The target is a Cro/CI family transcriptional regulator from Enterococcus faecalis.

Target sequence: MESRLLFLRIKNNYTQSFVSNYIHCSQSAYSRYESGATMVPVDILVKLSLLYSTSVDYILCLTDNPECYTKLNCITISNRK

Starting antibody Fv, numbered sequentially along each chain: VH: QVQLQESGPGLVKPSETLSLTCTVSGFSVSNTMWHWVRQAPGKGLEWLGVILGDGSQFYNTPFTSRLTISVDTSKNQFSLKLSSVTAADTAVYYCARSRNTPLLHWGQGTLVTVSS VL: EIVLTQSPDFQSVTPKEKVTITCRASQSVESTLHWYQQKPDQSPKLLIKHASTLESGIPSRFSGSGSGTDFTLTINSLEAEDAATYYCQQGANLPLTFGQGTKLEIK

All structures and effects on binding described here are computed, not measured.

## Variant 1

What follows from VH G to N at position 53, VH F to I at 58 and VL E to T at 30? The glycine grazes target R4 and D64, the phenylalanine contacts F7 and I10, and the glutamate meets S28 and S31.

Prediction: The variant binds better and becomes the parent. In a shifted pose, VH N53 hydrogen-bonds to target Y58 and the D64 backbone, VH I58 also reaches K11, and VL T30 makes little contact. The new bonds may explain the gain, but no mutation is tested alone.

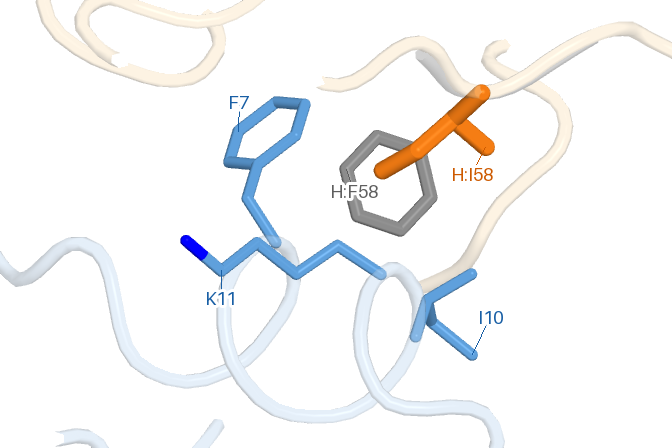
VH F to I at 58, old binder overlaid on the new pose: old side chain gray, new orange, target F7, I10 and K11 blue. These views use one predicted model apiece and draw its polar contacts as dashes; only those that persist from model to model count as bonds in the text.

## Variant 2

What about VH N to I at position 53, VH I to F at 58 and VL A to V at 92? The asparagine bonds to target Y58 and D64, the isoleucine contacts F7, I10 and K11, and the alanine brushes L6.

Prediction: Binding is far weaker, with no reliable pose. Losing the asparagine's hydrogen bonds may contribute.

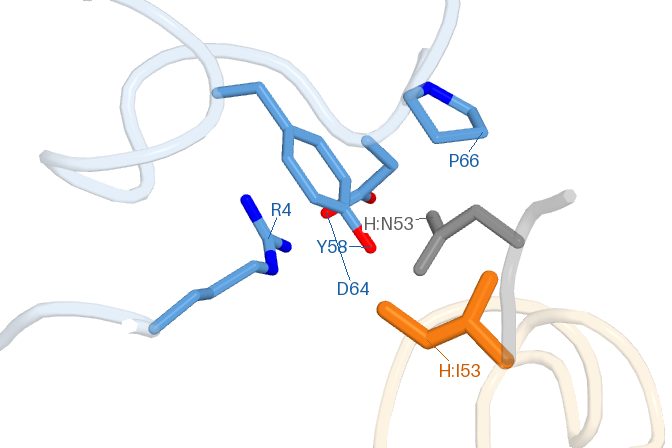
VH N to I at 53, near target Y58, D64 and P66.

## Variant 3

How do VH N to F at position 53 and N to W at 100 fare? The first asparagine bonds to target Y58 and D64, the second to E2 and S3.

Prediction: The pair is very harmful. Its placement is uncertain, but large aromatic rings may suit these polar sites poorly.

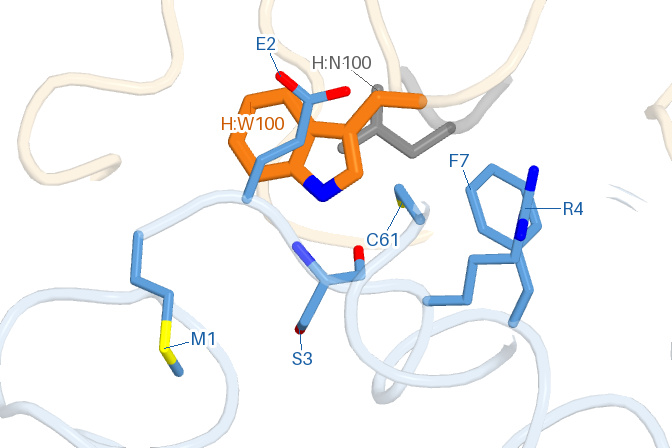
VH N to W at 100, overlaid on the parent's pose near target E2, S3 and C61.

## Variant 4

What comes of VH I to F at position 58 and P to K at 102, with VL T to N at 30 and S to E at 31? Only the isoleucine makes substantial contact, with target F7, I10 and K11.

Prediction: Binding is far tighter, making this the parent. The pose shifts, VL N30 hydrogen-bonds to target Q27 and S31, and VL E31 forms a salt bridge with R32. VH F58 keeps the same partners, while VH K102 skims target S35. The new VL pairings plausibly drive the gain, though none is isolated.

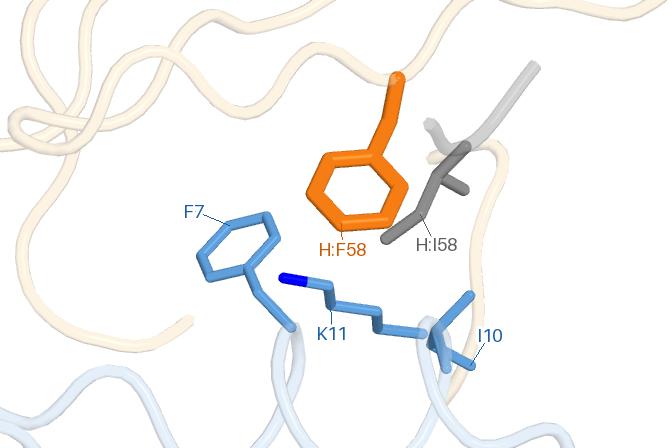
VH I to F at 58, beside target F7, I10 and K11.

## Variant 5

What do VH N to D at position 53 and N to Q at 100 do? The first asparagine now bonds to target R4, the second to M1 and S3.

Prediction: They destabilize the complex. VH D53 gains a salt bridge with target R4, but VH Q100 lacks the M1 backbone bond and VH T101 leaves L6. These losses may outweigh the charge pairing.

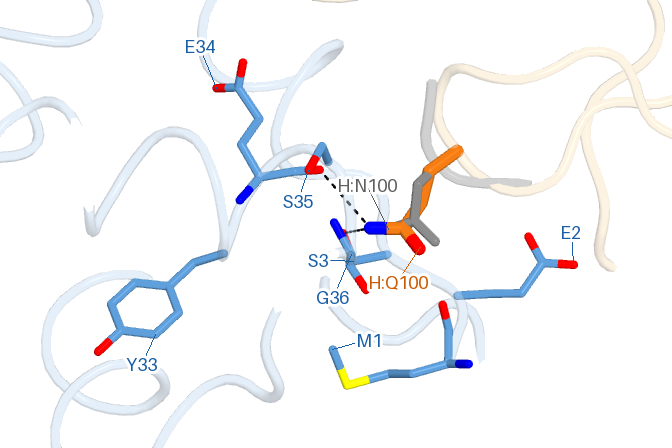
VH N to Q at 100, near target M1, S3 and S35.

## Variant 6

What if VH takes L to Y at position 52 and D to S at 54, and VL takes N to H at 30 and L to W at 94? The VH residues contact target F7 and Y58 respectively, the asparagine Q27 and S31, and the VL leucine F7 and I10.

Prediction: The variant binds far worse and has no dependable pose. Two larger rings near target F7 could cause crowding.

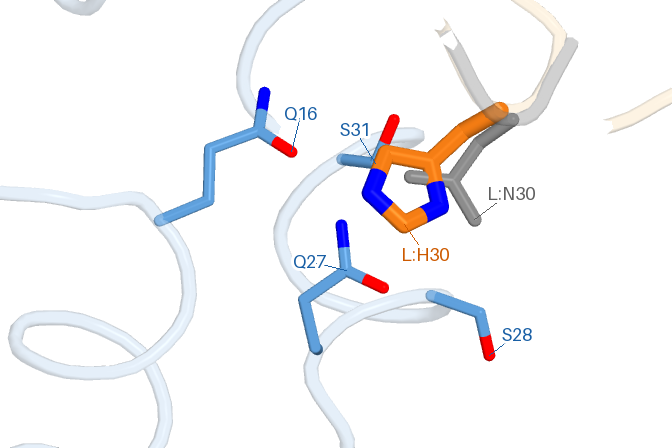
VL N to H at 30, overlaid on the parent's pose near target Q27 and S31.

## Variant 7

How does VH N to D at position 53 combine with VL L to M at 94? The asparagine contacts target R4 and D64, the leucine F7 and I10.

Prediction: The complex is greatly destabilized, and its geometry is too uncertain to show why.

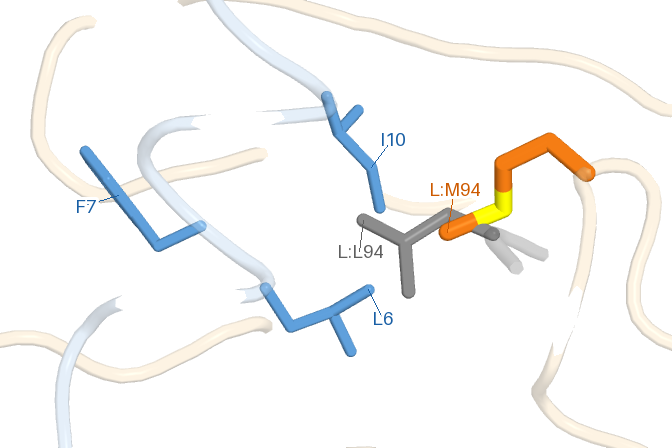
VL L to M at 94, beside target L6, F7 and I10.

## Variant 8

And VH N to D at position 53 with VL L to F at 94, replacing those same contacting residues?

Prediction: Binding is again far weaker, without a clear pose. Leucine's shape may suit target F7 and I10 better, but the shared aspartate clouds that inference.

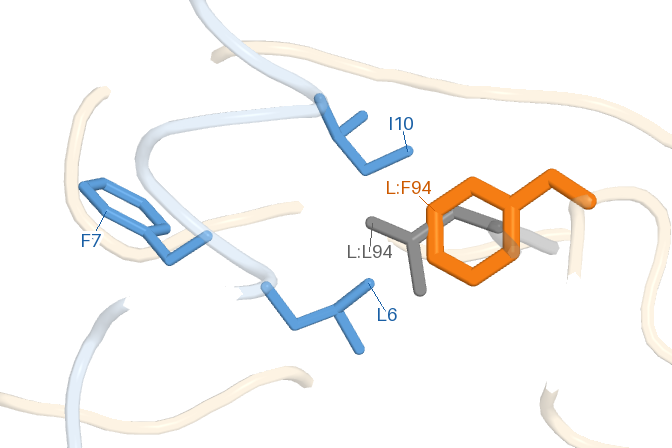
VL L to F at 94, beside target L6, F7 and I10.

## Variant 9

What results from VH L to F at position 52, VH N to Q at 100 and VL E to D at 31? The leucine contacts target F7, the asparagine M1, S3 and S35, and the glutamate R32.

Prediction: The set is very harmful. Each replacement keeps its partners, but VH M33 and V50 lose target F7, and VH D54 trades its Y58 bond for a K11 salt bridge. The bulkier VH F52 may disturb the packing around F7.

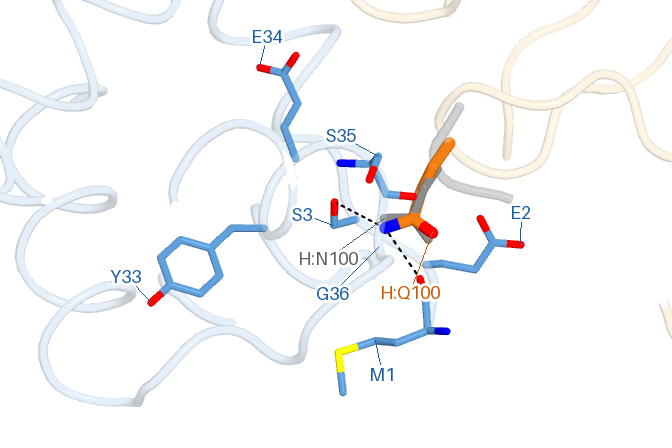
VH N to Q at 100, near target M1, S3 and S35.

## Variant 10

What about VH F to Q at position 58 with VL A to L at 92? The phenylalanine lies against target F7, I10 and K11, and the alanine's backbone bonds to R9.

Prediction: The variant binds much more weakly. VL L92 keeps the backbone bond and reaches target Q16, but VH Q58 only grazes I10 and K11. Lost hydrophobic packing is the likely cost.

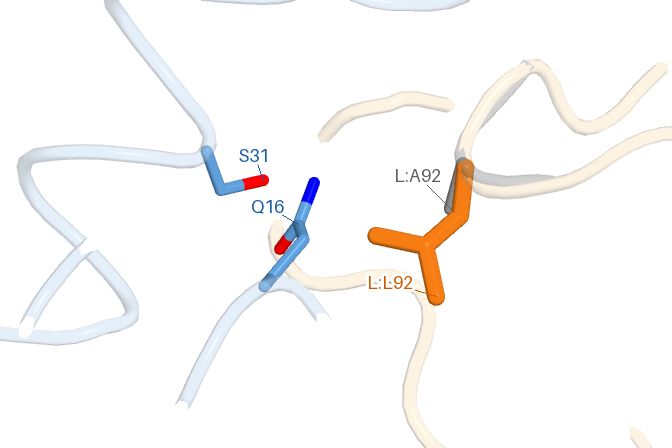
VL A to L at 92, near target Q16 and S31.

## Variant 11

How do VH D to Y at position 54, VH T to L at 101 and VL H to F at 50 fare? The aspartate bonds to target Y58, the threonine contacts L6 and S35, and the histidine S35 and A37.

Prediction: They strongly destabilize the complex. No trustworthy pose emerges, though bulkier, less polar groups may fit these sites poorly.

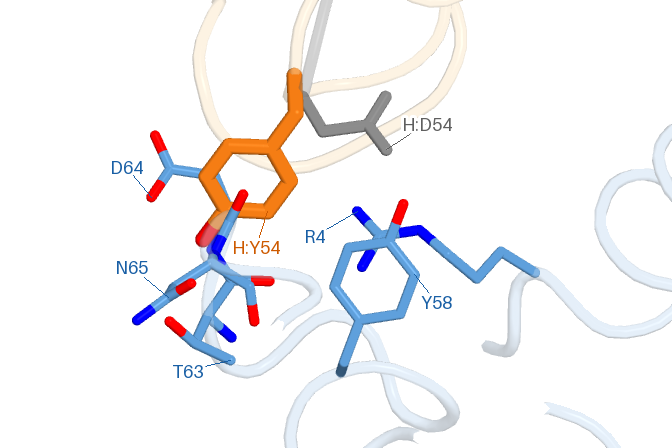
VH D to Y at 54, overlaid on the parent's pose near target Y58 and D64.

## Variant 12

What follows from VH D to S at position 54 and VL A to S at 92? The aspartate bonds to target Y58, the alanine's backbone to R9.

Prediction: The pair is helpful, and this variant becomes the parent. Both bonds persist and VH S54 also contacts target P66, although VH N100 loses its M1 bond. Removing a negative charge near target D64 may help, but the two mutations' effects cannot be separated.

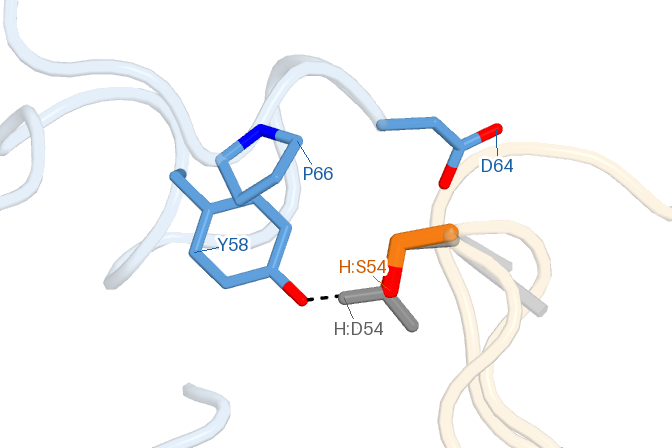
VH D to S at 54, beside target Y58, D64 and P66.

## Variant 13

What if VH takes T to H at position 32 and K to L at 102, and VL takes T to Q at 32 and L to W at 94? The threonines bond to target E2 and S31 respectively, the lysine skims S35, and the leucine contacts L6, F7 and I10.

Prediction: Binding is far worse, with the pose unresolved. Enlarging three contacting side chains may overcrowd the interface.

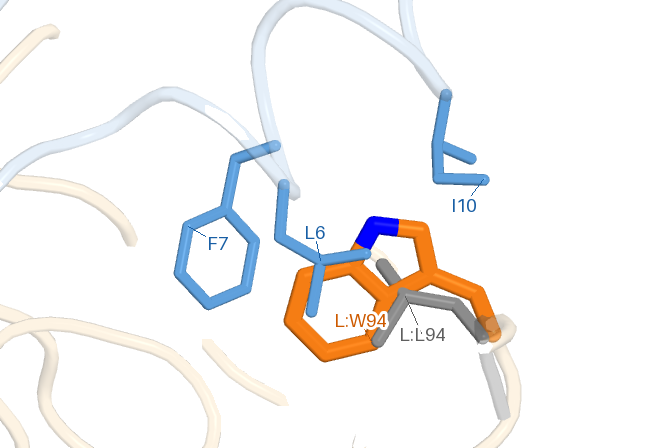
VL L to W at 94, overlaid on the parent's pose near target L6, F7 and I10.

## Variant 14

What do VL S to Q at position 92 and L to Y at 96 do? The serine's backbone bonds to target R9, and the leucine brushes L6.

Prediction: They are very harmful. VL Q92 adds bonds to target Q16 and S31, and VL Y96 rests against L6, yet VH N31 loses T63 and D64. Extra bulk on VL may ease that VH loop away.

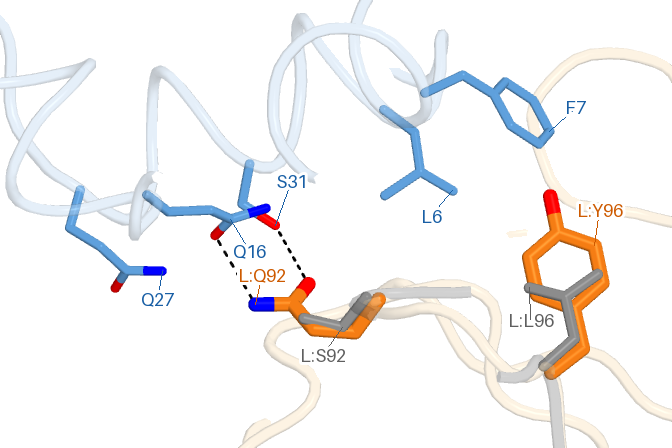
VL S to Q at 92 and L to Y at 96, near target L6, Q16 and S31.

## Variant 15

What comes of VH N to Y at position 31 and N to Q at 100, with VL N to E at 30 and L to M at 94? In order, the old residues contact target T63 and D64; S3 and S35; Q27 and S31; and L6, F7 and I10.

Prediction: The variant binds far more weakly. VH Q100 and VL E30 still form hydrogen bonds, but VH Y31 lacks those to target D64, and VL M94, VH M33 and VH H35 all lose F7. Uncovering F7 probably contributes.

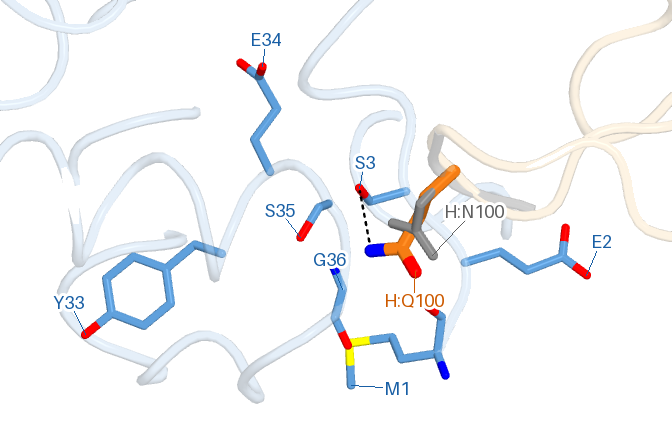
VH N to Q at 100, near target M1, S3 and S35.

## Variant 16

What about VH S to Y at position 56, VH N to D at 100 and VL V to Y at 29? The serine grazes target K11, the asparagine contacts S3 and S35, and the valine brushes S31.

Prediction: The complex is much less stable and cannot be placed reliably. Tyrosine bulk, or a new negative charge near target E2 and E34, could be responsible.

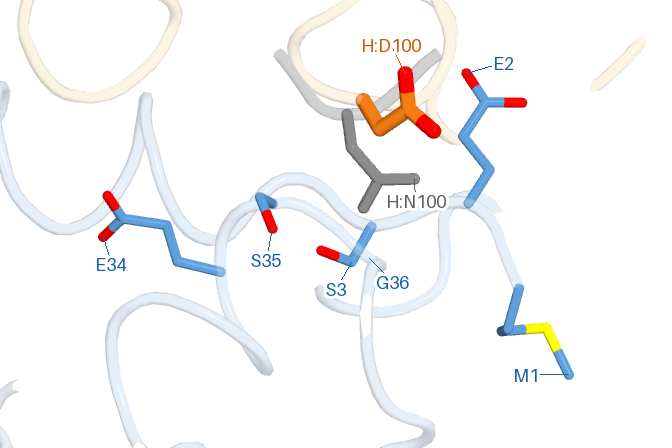
VH N to D at 100, overlaid on the parent's pose near target E2, S3 and E34.

## Variant 17

How do VH N to H at position 53, VH T to F at 101 and VL S to E at 92 fare? The asparagine bonds to target D64, the threonine contacts L6 and S35, and the serine's backbone bonds to R9.

Prediction: Binding is far worse. All three side chains grow, but without a credible pose the cause remains open.

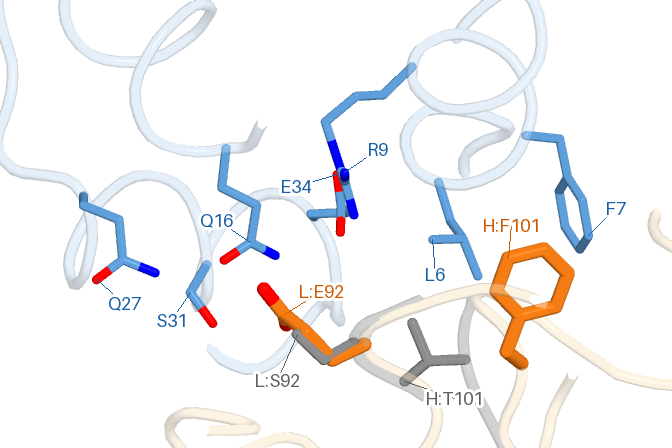
VL S to E at 92 and VH T to F at 101, overlaid on the parent's pose near target L6, R9 and E34.

## What does this target want from a binder?

Variant 12, which inherits from variants 1 and 4, is the best design and is predicted to bind far better than the start. It carries new residues at VH N53, S54 and K102 and at VL N30, E31 and S92.

Final sequence: VH: QVQLQESGPGLVKPSETLSLTCTVSGFSVSNTMWHWVRQAPGKGLEWLGVILNSGSQFYNTPFTSRLTISVDTSKNQFSLKLSSVTAADTAVYYCARSRNTKLLHWGQGTLVTVSS VL: EIVLTQSPDFQSVTPKEKVTITCRASQSVNETLHWYQQKPDQSPKLLIKHASTLESGIPSRFSGSGSGTDFTLTINSLEAEDAATYYCQQGSNLPLTFGQGTKLEIK

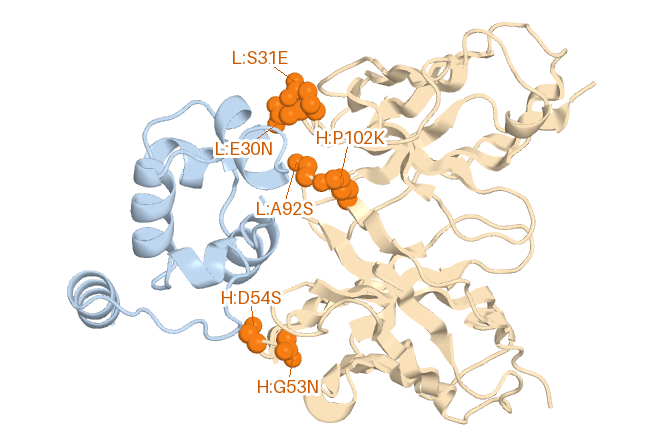
The final complex, with the target pale blue, the binder pale orange and side chains that differ from the start as orange spheres.

The predictions favor a hydrophobic center over the target helix bearing L6, F7 and I10, supplied by VH M33, V50, L52 and F58 and VL L94. At VH 58, isoleucine also keeps the packing, whereas glutamine loses it.

Around this center they favor compact hydrogen-bonding residues: VH N31 and N53 for target D64, VH S54 for Y58, VH N100 for S3, and VL N30 and T32 for S31. Opposite charges pair VL E31 with target R32 and VH R97 with target E2. VL 92 bonds to target R9 through its backbone, so a small side chain suffices.

They disfavor combinations that uncover target F7, replace VH N100 or VL L94, or add bulk at VH 52, 53 or 101 or VL 92, even when new contacts appear. Because every variant combines mutations, these preferences for individual positions remain inferences.